The target was the META domain-containing protein from Shewanella sairae.

Target sequence: MKKLMLASTILLLSGCQSLSSENLETAIIGDWQIESVMGTPVVDSPASLKFDVDGRVAGNNSCNNFFGQYGVEGNDIKLTAKGSTRMMCPESLMRQANSIDRAIPLIALGETNMGQLELLDVTGKTVFVLNKL

Starting minibinder: SEEEEKLEKYKKLYEELIDKIENEELKEEILENYELLLKYADNSAFIFEAIYEQTKEYFESKEQ

Folding the sequences together gives this model.
Amino acid sequence: MKKLMLASTILLLSGCQSLSSENLETAIIGDWQIESVMGTPVVDSPASLKFDVDGRVAGNNSCNNFFGQYGVEGNDIKLTAKGSTRMMCPESLMRQANSIDRAIPLIALGETNMGQLELLDVTGKTVFVLNKL
Amino acid sequence: SEEEEKLEKYKKLYEELIDKIENEELKEEILENYELLLKYADNSAFIFEAIYEQTKEYFESKEQ
């Protein structure tokens, strides 16, 4: 017998309902509203991230706009800021903006699910929750 | 190209926005931000569009 065990017995694949592991690289493209940062709800602001197909990212941190580049490899993602506007906002928006700015470099992983994007740090702790616009 | 047309559209919109600002401090603030885009945004239509739309909203909030 040529013991090729019918690799077909590996039909076990059908036992895993593939939650279509949507490719993060494709699924992340578009505009996302920031719902929370480090577990704190984002309020009273247009805070957002926008991902382009060319590896460019633009965003609003509640006060200032920033732009830069991002890369995706599997579920790994990294954002690199290149520049930011320098506008003045009320203190509450400036504090929220600082929270968002400090969180951006922590992003290491991403997951999408039904119009929600979760960006996580290297330990898997939630950094941002975003909703598709 | 579409990308170049979009870039020129948003550069023009940005410059028109700056030109109509009467408050000199606000005008200088927004002009400085525009100069950062020209220098660092690699002429990306995507970036110019995204930042213009937010800058317009910021300006309108200051004018209200």

None of these binders was made or tested; the structures and binding effects are all predictions.

The first variant was Y40E, in the binder's second helix, where tyrosine lay against target F67. It was predicted to bind more strongly and was kept. Glutamate still touched F67, while binder L36 gained contact with target S84 and binder I51 lost F67. These shifts don't clearly explain the gain.

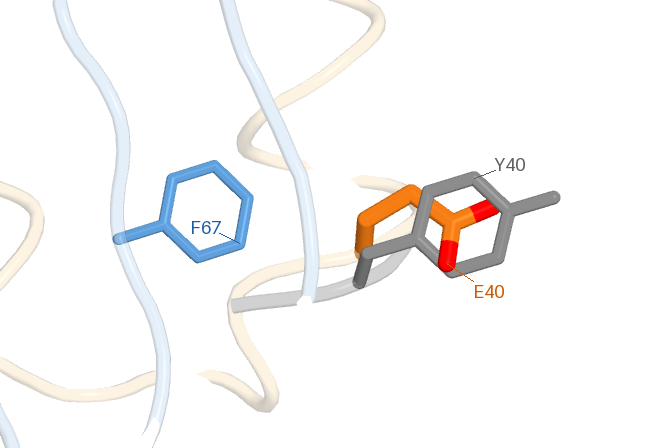
Y40E beside target F67, with the old side chain gray, the new one orange and target residues blue. Each close-up shows one of several predicted models, with close polar atoms joined by dashes; the discussion ignores those that don't recur across predictions.

Next came E29Q and L36F, in the same helix. E29 had touched target M87 and hydrogen-bonded to the M88 backbone, while L36 rested on target S84. Predicted affinity fell, and both swaps were dropped. F36 reached target F67, G83 and S84, but Q29 lost the hydrogen bond, which may have outweighed the added packing.

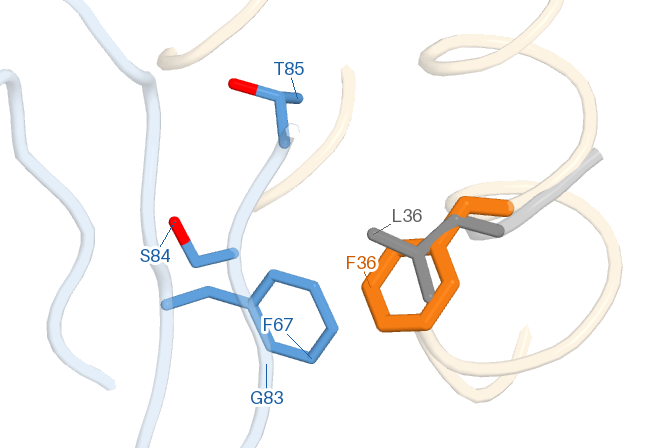
L36F with target F67, G83, S84 and T85.

A50V and Q54N changed the third helix. A50 had only grazed target K50 and A58; Q54 had hydrogen-bonded to target S48 and touched N60 and N65. The binder was modelled to hold more tightly, and both were retained. Valine settled against K50 and A58, probably filling space alanine left open, while the shorter N54 hydrogen-bonded to N65. Either could have helped.

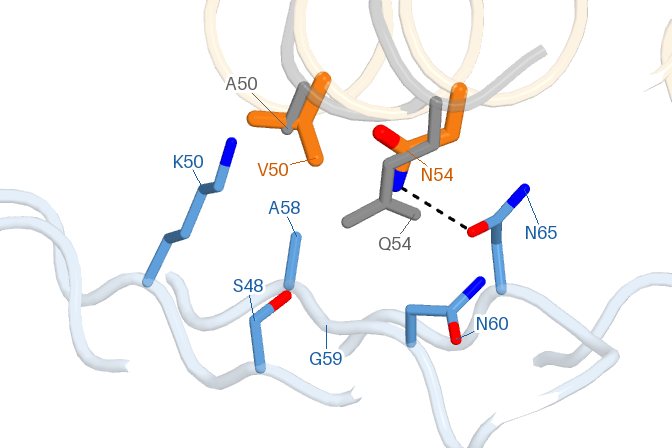
Q54N and A50V with target S48, K50, A58, G59, N60 and N65.

L37E and A41R replaced a second-helix residue and a loop residue that both leaned on target F67. The prediction was much looser binding, so neither stayed. No reliable binding arrangement emerged. Putting charges in place of nonpolar groups around that ring plausibly spoiled the fit.

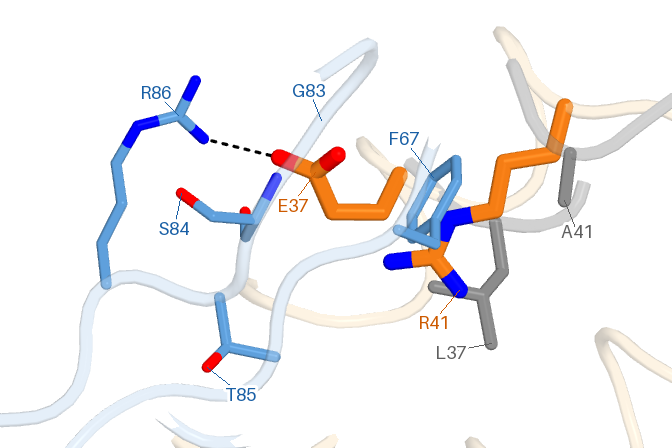
A41R and L37E with target F67 and G83 through R86.

N33L came with Y58W. N33 had touched target T85 and hydrogen-bonded to the R86 backbone; Y58, in the third helix, lay on target M87. This binder was expected to bind less strongly and was set aside. The T85 and M87 contacts survived, but leucine's side chain cannot hydrogen-bond. Binder E29 and N54 also lost their hydrogen bonds, and a new one from binder T55 to target N65 apparently did not compensate.

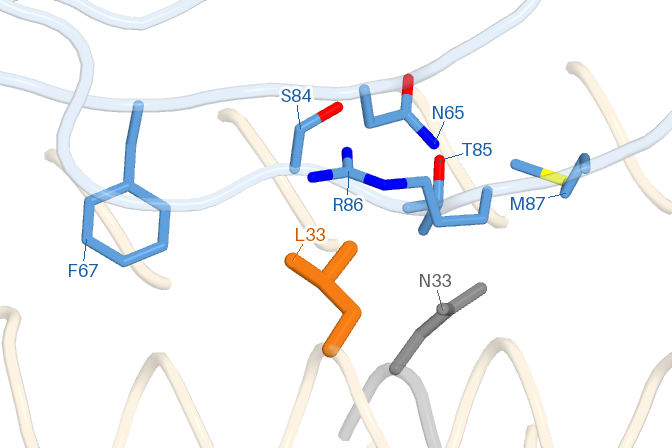
N33L with target N65, F67 and S84 through M87.

L36A and L37F altered neighbouring leucines, both against target F67, with L36 now also covering G83 and S84. Computed affinity dropped sharply, and the pair was discarded. The complex could not be modelled with confidence. Alanine may have left a gap, or the ring at 37 may have crowded the site.

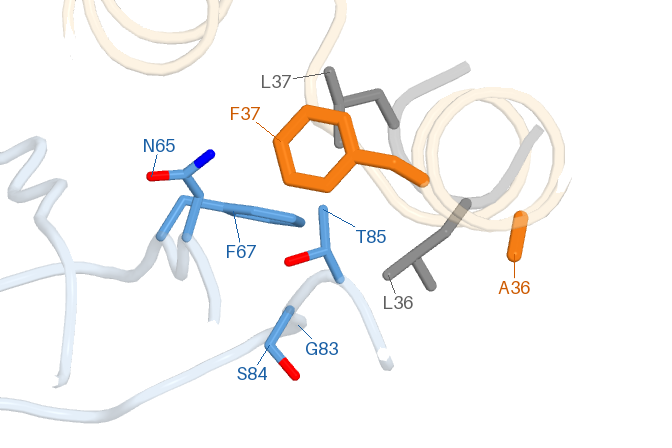
L37F and L36A with target N65, F67, G83, S84 and T85.

V50T and K62R followed in the third helix, where V50 sat against target K50 and A58, and K62 brushed target M88. Binding was predicted to loosen, so the best design so far stood. The contacts were unchanged. Threonine resembles valine in shape but trades a methyl for a hydroxyl, which may suit this nonpolar contact less well.

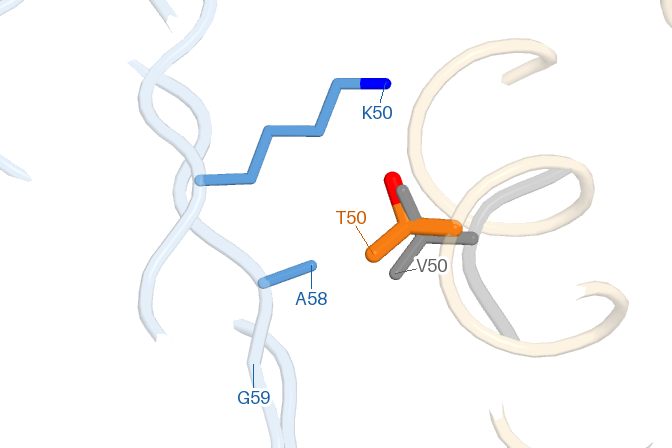
V50T with target K50, A58 and G59.

L36F returned, this time with I51F. L36 had covered target F67, G83 and S84, while I51, in the third helix, touched only target N65. Modelling gave tighter binding, and both were carried forward. F36 kept the same partners, and binder F51 spread across target N65, F66, F67 and T85, although binder N33 lost its backbone hydrogen bond. That broader coverage makes I51F the likelier contributor, but it was never tried alone.

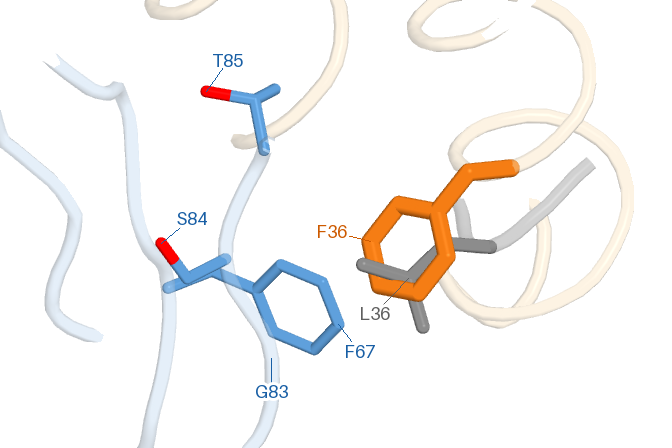
L36F against target F67, G83, S84 and T85.

I47V and F51V shortened two third-helix side chains: I47, which met target F67, and the newly added ring spanning target N65 to F67 and T85. The variant was predicted to bind far less strongly and was dropped. V47 still reached F67, but V51 retained only N65. Binder N33 recovered its hydrogen bond, yet the lost nonpolar packing probably mattered more.

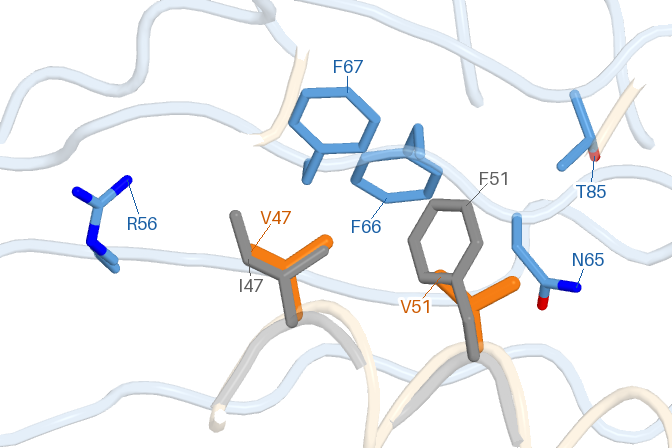
F51V and I47V with target R56, N65, F66, F67 and T85.

S44E was paired with F46I. S44, in the loop, had touched target R56, while F46, early in the third helix, lay across target K50, F51, D52, R56, V57 and A58. Predicted affinity plunged, and neither was kept. With no dependable model of the complex, the cause is uncertain, though a branched side chain might cover those strands poorly compared with a flat ring.

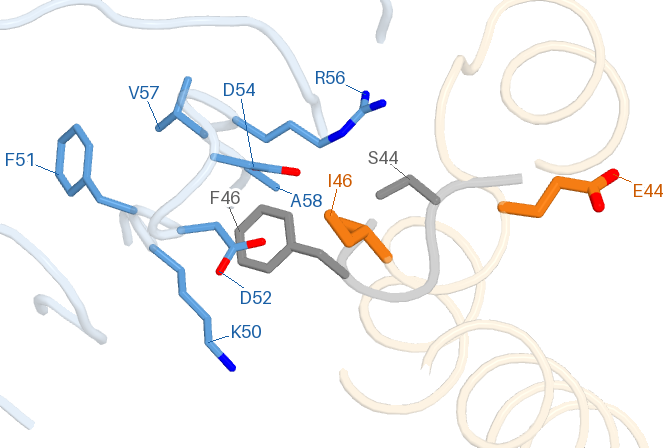
F46I and S44E laid onto the earlier design's pose, with target K50, F51, D52, D54, R56, V57 and A58.

S44A and F46W revisited the same serine by target R56 and the same ring on the strands. This binder was expected to hold much more loosely and was also discarded. Again, no trustworthy placement was found. Tryptophan may be too bulky here, although losing the serine hydroxyl could also have contributed.

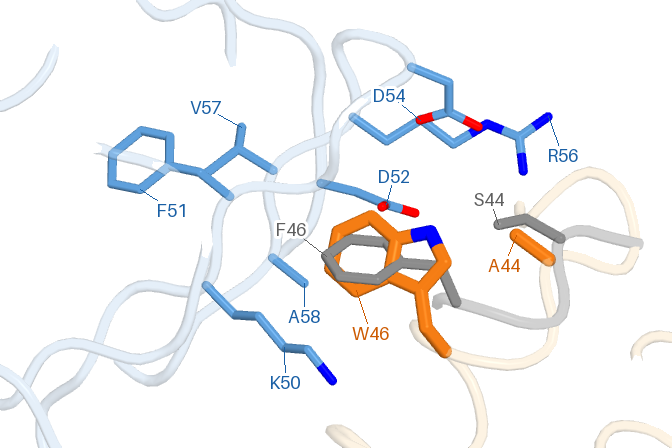
F46W and S44A with target K50, F51, D52, D54, R56, V57 and A58.

Then came F36Y and D42H. F36 had rested on target F67, G83 and S84, and loop residue D42 only skimmed target R56. The prediction was weaker binding, so both were left behind. Y36 hydrogen-bonded to the S84 backbone but gave up F67 and G83. H42 made no lasting contact, and binder S44 lost R56. The new hydrogen bond seemingly could not repay those losses.

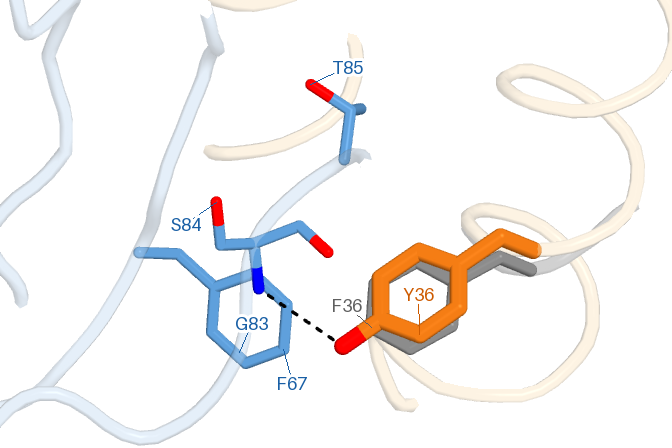
F36Y with target F67, G83, S84 and T85.

E40P, on its own, replaced the glutamate beside target F67. Binding was modelled as far weaker, and glutamate stayed. Proline made no stable target contact. It lacks the backbone NH used in helical hydrogen bonding, so it may also have distorted the second helix.

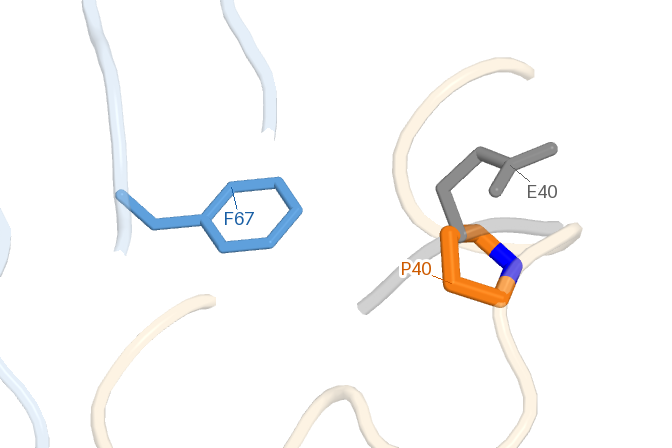
E40P near target F67.

F46V was another single swap, at the ring covering target K50 to D52 and R56 to A58. Computed affinity fell steeply, and F46 was retained. Valine reached only K50 and D52, and binder K6 ended up near the like-charged target K50. This isolated the value of F46, which probably has the size and shape to bridge both strands.

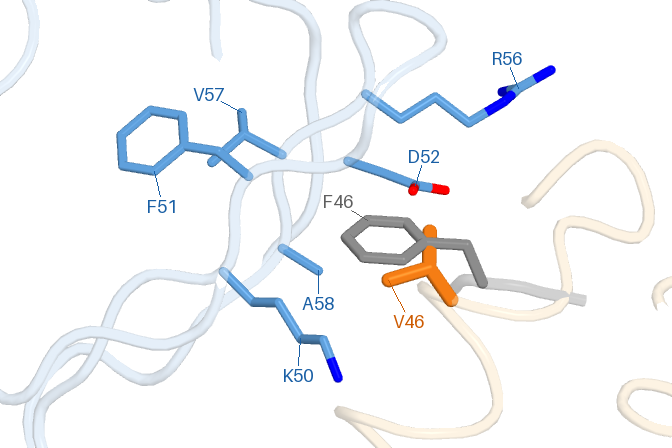
F46V with target K50, F51, D52, R56, V57 and A58.

D19E and E57K came next. D19, in the first helix, had no regular target contact, and E57, in the third, just brushed target P46. The binder was predicted to bind more tightly, and both were adopted. Neither new side chain held a consistent contact, so the contacts don't explain this result.

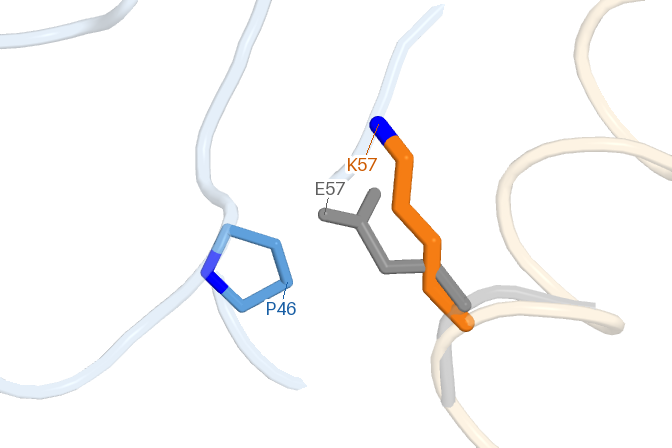
E57K near target P46.

T55L and S61L added leucines to the third helix, where T55 had grazed target N65 and S61 had no persistent partner. Modelling gave stronger binding, and both were kept. L61 reached target S45, while L55 lightly touched N65 and M87. Binder I30 met M87, and binder E29 and N33 regained their backbone hydrogen bonds, though binder S44 and N54 lost some packing. The leucines may have helped seat the helices against the target's loops.

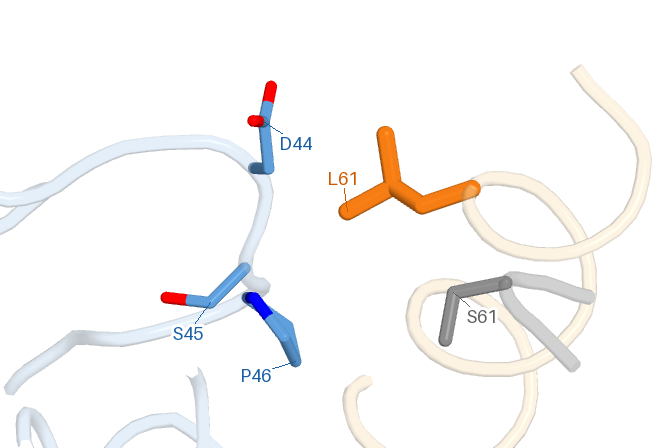
S61L with target D44, S45 and P46, showing the old binder laid onto the new pose.

That variant was the best overall, with a confidently modelled interface and far better predicted binding than the start. It carried D19E, L36F, Y40E, A50V, I51F, Q54N, T55L, E57K and S61L.

Final sequence: SEEEEKLEKYKKLYEELIEKIENEELKEEILENYEFLLKEADNSAFIFEVFYENLKKYFELKEQ

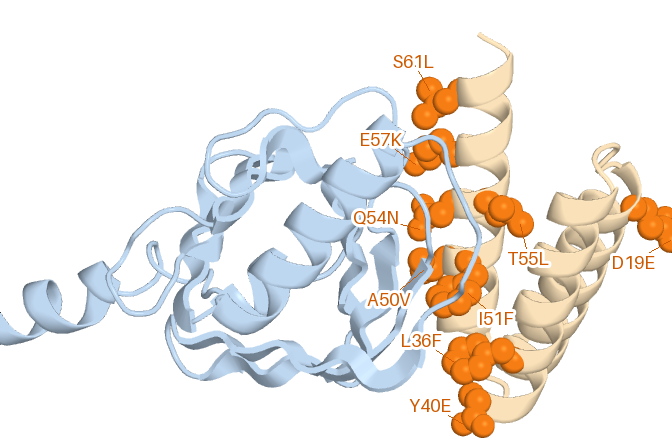
The whole final complex, with the target pale blue, the binder pale orange and side chains that differ from the start as orange spheres.

For this target, the predictions favor nonpolar coverage of its strands. That means phenylalanine at binder position 46, valine at 50 against target K50 and A58, and F36, I47 and F51 from the binder around target F67. Around that core, they favor hydrogen-bonding side chains: binder E29 and N33 to the target's M88 and R86 backbone, N54 to target S48 and N65, and S44 to target R56. Binder Y58 on target M87 and L61 on target S45 extend the packing onto the loops.

The clearest things to avoid are valine at binder position 46 and proline at 40. On the less certain evidence of paired swaps, the predictions also disfavor other replacements for F46, smaller side chains at 47 and 51, charges at 37 and 41, added hydroxyls at 36 and 50, and swaps that cost the hydrogen bonds at 29 and 33.